# Editing a nanobody against a peptidase S26 region

The target was the conserved region of a peptidase S26 from Alphaproteobacteria. Its binding site combined a helical patch of nonpolar and charged residues with neighbouring loops and strand.

Target sequence: MKIFPLMFLSCGALASTSFVHREPLVVWNASASVPIGLYAVQPIGDLAVTDLVVARPPAPLADWLTERHYLPKGAPLIKRVAALPGQKICRDGLAVSVDGIVMTQAREQDHADRPLPVWSGCFVLLPGEAFLLNWNEAASLDGRYFGAFPIEGVVGRAAPLWTREDD

Starting nanobody (VHH): EVQLVESGGGVVQPGGSLRLSCAASGFDFGLLYMYWYRQAAGIERELIASIKGKDDIKYVDSVKGRFTISRDNSENTMYLQMNSLRAEDTGLYYCAARGFSREGEDPYWGQGTLVTVSS

Folding the sequences together gives this model.
């Protein structure tokens, strides 16, 4: 029984390296922002609010996350679409809102007591932008600190294959 | 609010070298797209180099191979190493910055530092 999951994961890893190097079909999520586990990367059509997406961070954000050991080099993010173009995003102190509805609170510091980025005020999402926010996870590093996210970095829709909380 | 302060300009002979610095404050430096622009007399500012990540660097052809842009996120500083300087490199050099999240917004600008290449 325990041997089968290990063999399955090994075969999955070999298969993913054989298909396409630019867009993985399966990704492992080790971050606490969504359930830890294995996710399929599905083709994405039109984005919708609440979609769980796999996103490749822009270079400065990727560097920022890697330097602080939040994300392995080359690993994508898995975050929810909380807002799309035309919607209004605000941060007032720690409170983050979409269209006037407070969605979550930011923190001042991360788990290692390092300051987290601060932005303030309001903006309307432009075409080619999305707001990625795991609003149910207080520790998520997402748009509450980084603002809008370029849609061109969205690789696909994330679908859980196996997660730690599925047992 | 982002604040940018350039330094390192001066007078140098043709073929010489200068190193410009841009110190940034008021935002998390590591999340910024950073740029060098220059403005010669009577000409619009021109982008000459950009650095979006430590390995995501671009140059215009006129400076490629002679200028090197870099950043030190621990010092909140971007650099421009200028080698093999020419008379046409004379001008006011500006540091510019923009958050990656708002590509369509106007960049933040420094005050500029003067570089004069003359015999």
């Amino acid at each position: 029984m325990k041997i089968f999951p290990l063999m399955f994961l090994s075969c999955g890893a070999l298969a993913s390296t054989s298909f396409v190097h630019r867009e993985p079909l399966v990704v492992w999520n080790a971050s606490a922002s969504v359930p830890i586990g294995l996710y399929a990367v599905q083709p994405i059509g039109d984005l919708a609010v609440t979609d769980l997406v796999v996103a490749r961070p822009p270079a400065p954000l990727a560097d920022w996350l890697t330097e602080r050991h939040y994300l392995p080099k080359g690993a994508p993010l898995i975050k929810r679409v909380a807002a799309l173009p035309g919607q209004k995003i605000c941060r007032d102190g720690l409170a983050v809102s979409v269209d006037g509805i407070v969605m979550t609170q930011a923190r001042e510091q991360d788990h290692a007591d390092r300051p987290l980025p601060v932005w303030s005020g309001c903006f309307v999402l432009l075409p080619g932008e999305a707001f990625l926010l795991n609003w149910n996870e207080a520790a998520s590093l997402d748009g509450r600190y980084f603002g809008a996210f370029p849609i061109e970095g969205v690789v696909g829709r994330a679908a859980p294959l196996w997660t730690r909380e599925d047992d | 609010e982002v604040q940018l302060v350039e330094s390192g300009g001066g007078v140098v002979q043709p073929g010489g070298s200068l190193r410009l610095s841009c110190a940034a404050s008021g935002f998390d430096f590591g999340l910024l797209y950073m740029y060098w622009y220059r403005q010669a007399a009577g000409i619009e500012r021109e982008l000459i180099a950009s650095i979006k990540g430590k390995d995501d660097i671009k140059y215009v052809d006129s400076v490629k191979g002679r200028f090197t842009i870099s950043r030190d996120n621990s010092e909140n500083t971007m650099y421009l190493q200028m080698n093999s300087l020419r008379a046409e490199d004379t001008g006011l050099y500006y540091c510019a910055a923009r958050g990656f999240s708002r590509e369509g917004e106007d960049p933040y600008w420094g005050q500029g530092t003067l570089v004069t290449v003359s015999s």

All structures and binding effects described here were computed rather than measured. Numbering runs sequentially along each chain and follows no antibody scheme.

Initially, the binder's L31 (CDR1) and F100 (CDR3) shared the target's L61 and F146, while binder D28 hydrogen-bonded to target W64. Each round edited the parent, meaning the best design so far.

Round 1. In simulations of the complex, Y33L/G53N was predicted to bind less favorably than the parent and was discarded. The binder's Y33 (CDR1) had rested against target P60, while G53 (CDR2) had grazed target A59, P60 and D63. The variant could not be placed reliably, so its contacts offered no explanation.

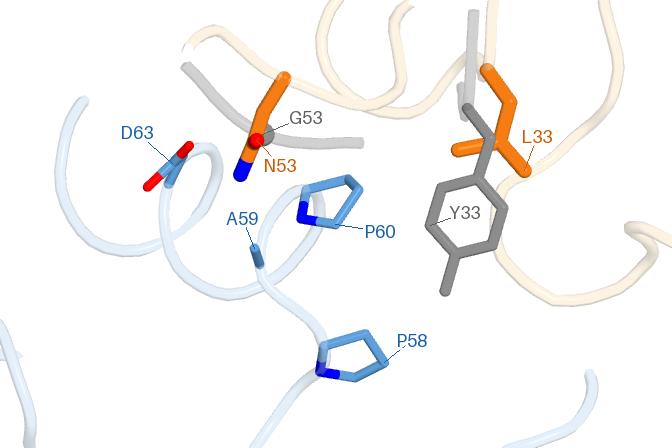
Y33L/G53N near target P58, A59, P60 and D63, with old side chains gray, new ones orange and target residues blue. These views use one predicted model apiece and draw its polar contacts as dashes; the description keeps to bonds found in a majority of the models.

Round 2. Of the parent and the S101G/E103W variant, the better predicted binder was the variant, which became the parent. In CDR3, G101 replaced serine's packing against target A148 with a hydrogen bond between backbones. Binder E103 had sat near the like-charged target E152, whereas W103 lay against target E129, A148, F149 and P150. Less repulsion and new contacts plausibly outweighed the lost salt bridge from binder R102 to target E129, though neither edit could be credited alone.

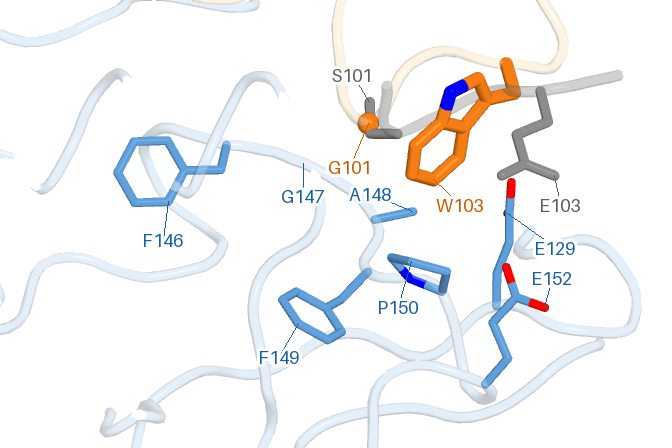
S101G/E103W with target E129, A148, F149, P150 and E152.

Round 3. The model predicted that F27M/L31W greatly weakened the interface, so the parent stayed. In CDR1, M27 lost phenylalanine's glancing contact with target V118, while W31 met the same target residues as leucine: L61, W64, P117 and F146. Binder R102 regained its salt bridge, but W103 lost most of its packing. The bulkier ring at 31 may have disturbed the fit elsewhere.

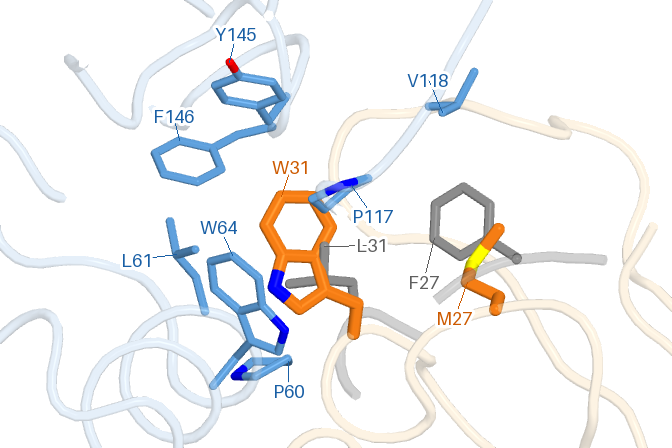
F27M/L31W with target L61, W64, P117, V118 and F146.

Round 4. The L31I/W103S variant showed sharply reduced predicted binding and was dropped. Binder I31, which branches nearer the backbone than leucine, kept target L61, W64 and P117 but lost F146. Binder S103 traded tryptophan's broad packing for a hydrogen bond to target E129. Either change could have contributed.

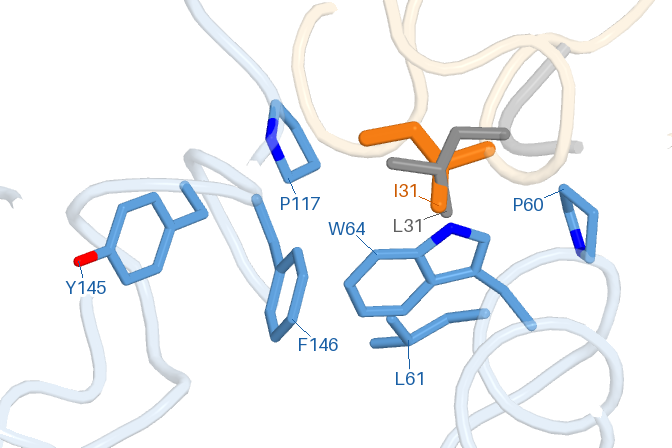
L31I with target L61, W64, P117 and F146.

Round 5. When simulated with the target, D28W/G53M was predicted to bind less favorably than the parent and was set aside. Binder D28 had hydrogen-bonded to target W64 and formed a salt bridge with R68; W28 instead lay along target P115 to V118. Binder M53 pressed against target A59 and P60. The nanobody shifted, and its K54 lost a backbone hydrogen bond to target D63. Added nonpolar contact apparently did not repay the polar losses.

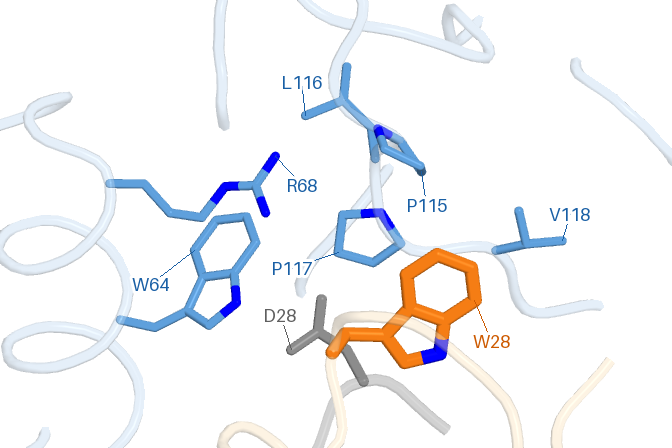
D28W with target W64, R68 and P115 to V118.

Round 6. Between the parent and I57T/G101W, the better predicted binder was by far the parent, which was retained. Binder I57 (CDR2) had made no lasting contact, whereas G101 had bonded to the backbone of target A148. No dependable arrangement emerged for the variant, so crowding by tryptophan was only a possible cause.

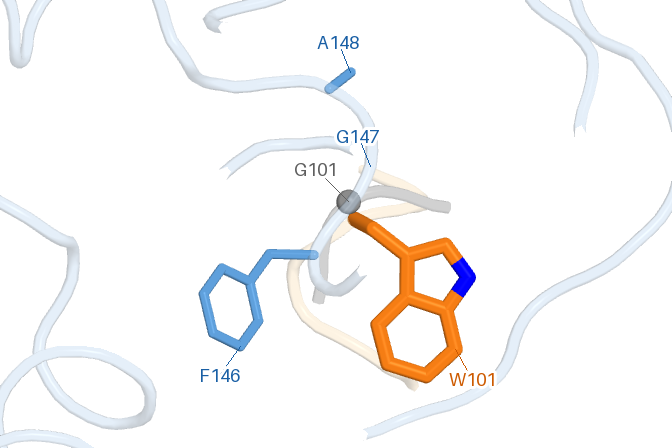
G101W with target F146, G147 and A148.

Round 7. According to the model, G101R was expected to weaken the interface severely, and it was rejected. Binder R101 leaned on target F146 and G147 in place of glycine's backbone bond to A148. Binder D28 and W103 also lost packing. This lone edit suggested that a large side chain obstructed the close approach of the two backbones.

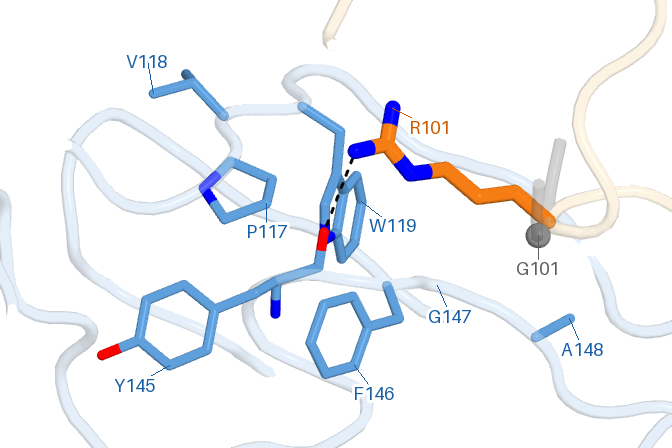
G101R with target Y145, F146, G147 and A148.

Round 8. The L31V/W103Y variant showed much poorer computed binding, leaving the parent in place. Both edits shrank well-packed binder side chains, one beside target L61 and W64, the other beside A148 and F149. Reduced reach was plausible, but the modelled complex was too uncertain to show it.

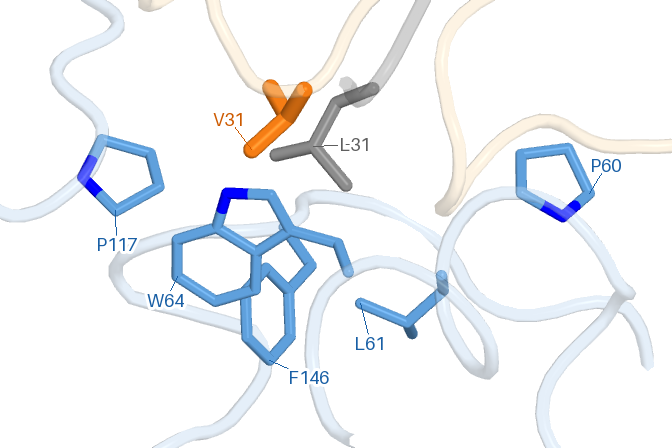
L31V with target L61, W64, P117 and F146.

Round 9. In simulations, L31F/G101Y was predicted to bind far less favorably than the parent and was discarded. Aromatic rings replaced both the binder's leucine against target W64 and its glycine at target A148. Either might have crowded its surroundings, although no trustworthy placement was obtained.

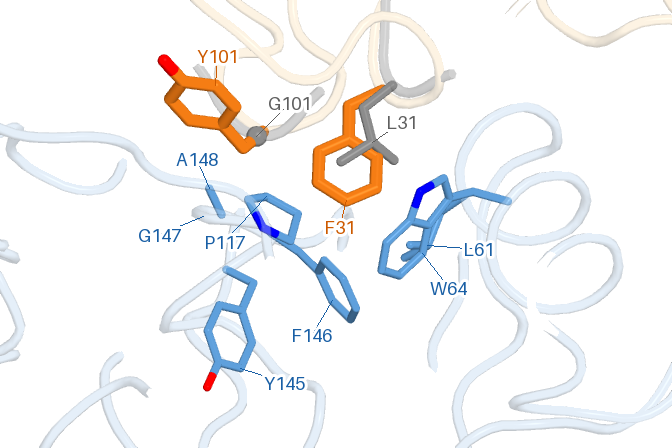
L31F/G101Y with target L61, W64, F146 and A148.

Round 10. Of the parent and F100S/G101A, the parent was predicted to bind far better and was kept. Serine removed the binder ring that had covered target P58, P60, L61 and F146, while alanine added a methyl group where the backbones met. The variant's position was unresolved, and the two effects could not be separated.

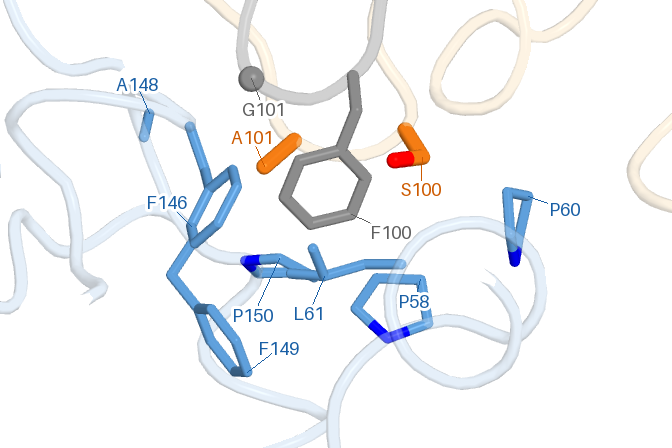
F100S/G101A with target P58, P60, L61, F146 and A148.

Round 11. The model predicted that G53F greatly weakened the interface, and the edit was dropped. Binder G53 had only skimmed target A59, P60 and D63, and the variant had no reliable placement. Together with the asparagine and methionine variants, this suggested that light contact need not mean spare room, or that CDR2 needed glycine's flexibility.

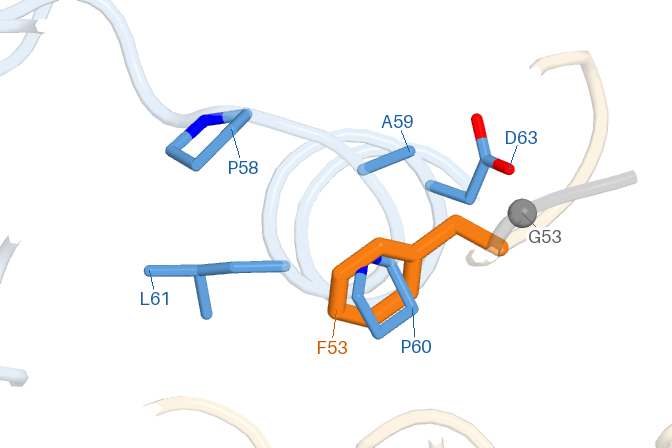
G53F laid onto the parent's pose, with target A59, P60 and D63.

Round 12. The G101Y variant showed greatly reduced predicted binding and was not kept. Its contacts could not be established, but tyrosine alone was evidently enough to cause a large setback, without round 9's L31F. As with arginine, bulk probably prevented the binder's backbone from approaching target A148.

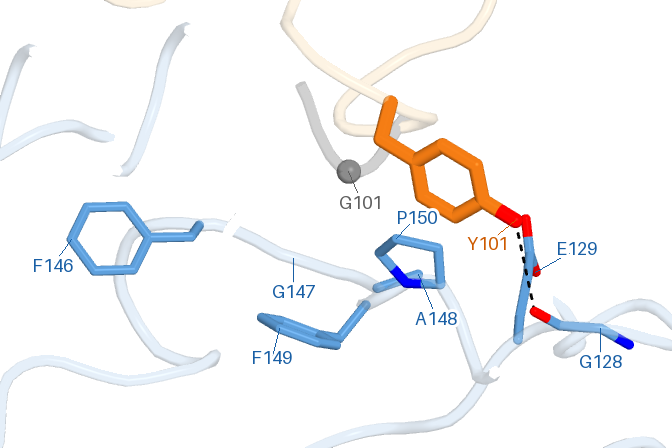
G101Y with target E129, F146, G147, A148 and F149.

Round 13. In the simulated complex, D28E/W103R was predicted to bind more favorably than the parent and replaced it. Binder E28, longer but still acidic, preserved the contacts with target W64, P117 and R68. Binder R103 gave up tryptophan's packing against target A148, F149 and P150, but formed a salt bridge with E129 and a hydrogen bond to the P127 backbone. Binder F100 also reached target P150. Charge pairing was a likely benefit, although neither edit was tested alone.

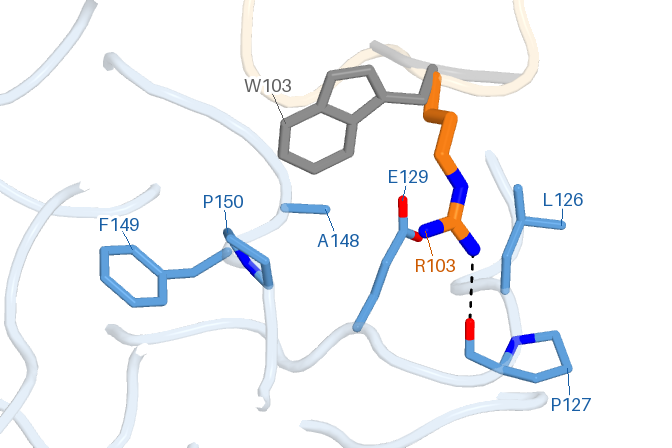
W103R with target L126, P127, E129, A148, F149 and P150.

Round 14. Between the parent and D56W/R102L, predictions strongly preferred the parent, which stayed. In CDR2, W56 lost aspartate's faint contact with target A59. In CDR3, L102 kept arginine's contact with target F123 and added W119. However, the hydrogen bonds from binder K54 to target D63 and binder N73 to target E67 disappeared, perhaps costing more than the new packing supplied.

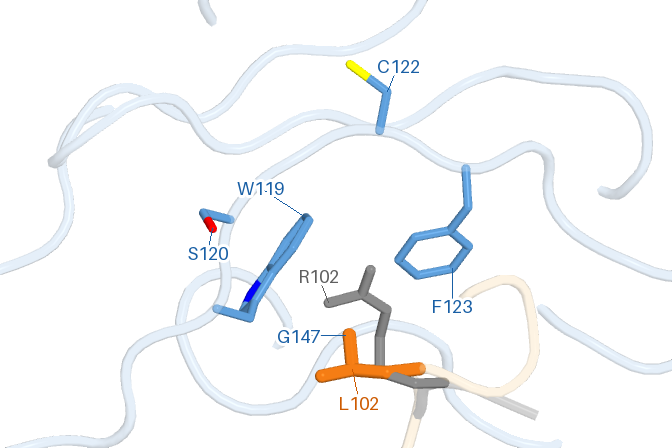
R102L with target W119, S120, C122 and F123.

Round 15. The model predicted that G99R strengthened the interface, and the variant became the parent. Binder G99 (CDR3) had no persistent target contact, and R99 merely brushed target W119, while binder F100 lost target P150. These contacts did not explain the gain.

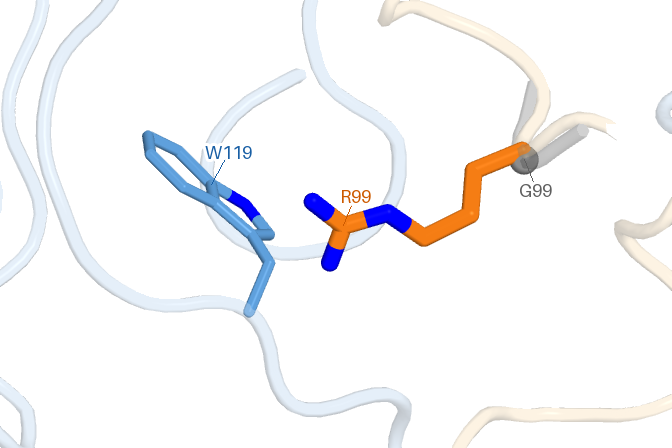
G99R with target W119.

Round 16. The G30V/Y33M variant showed essentially unchanged predicted binding, so the parent was retained. In CDR1, G30 had grazed target P60 and W64, whereas V30 settled against D63 and W64. Binder M33 met target P60 as tyrosine had. Binder R102 gained contact with target W119, but binder E28 lost its hydrogen bond to target W64, so gains and losses may have cancelled.

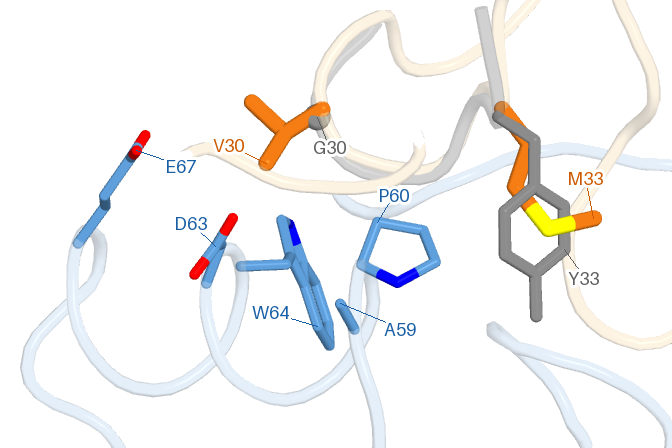
G30V/Y33M with target P60, D63 and W64.

The best design came from round 15 and carried D28E/G99R/S101G/E103R. It was predicted to bind far better than the starting nanobody, with a confidently modelled interface.

Final sequence: EVQLVESGGGVVQPGGSLRLSCAASGFEFGLLYMYWYRQAAGIERELIASIKGKDDIKYVDSVKGRFTISRDNSENTMYLQMNSLRAEDTGLYYCAARRFGRRGEDPYWGQGTLVTVSS

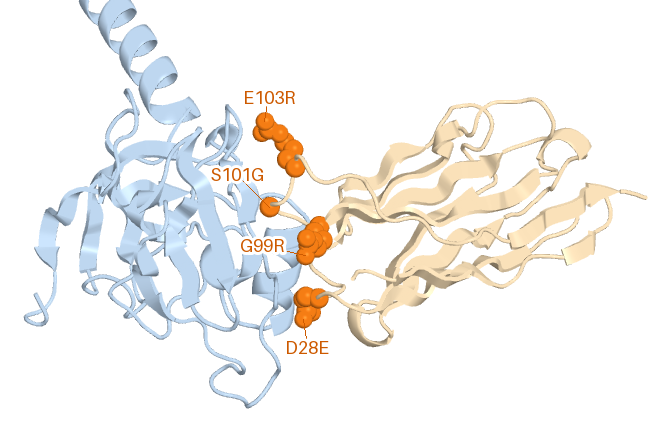
The final complex, with the target pale blue, the binder pale orange and side chains differing from the start as orange spheres.

For this target, the predictions favored a nonpolar centre: binder leucine 31 against target L61, W64 and P117, and phenylalanine 100 against target P58, P60, L61 and F146. Every replacement of either fared much worse, though always alongside another edit. They also favored glycine at binder 101, bonded to the backbone of target A148, and glycine at 53.

Around that centre, the preferred binder had an acidic residue at 28 facing target W64 and R68, arginine at 103 facing target E129, and hydrogen bonds from K54 and N73 to target D63 and E67, respectively. Arginine at binder 99 helped for unclear reasons. The predictions argued against bulky side chains at 53 or 101, and against gaining nonpolar contact at the expense of the polar bonds to the target's helix.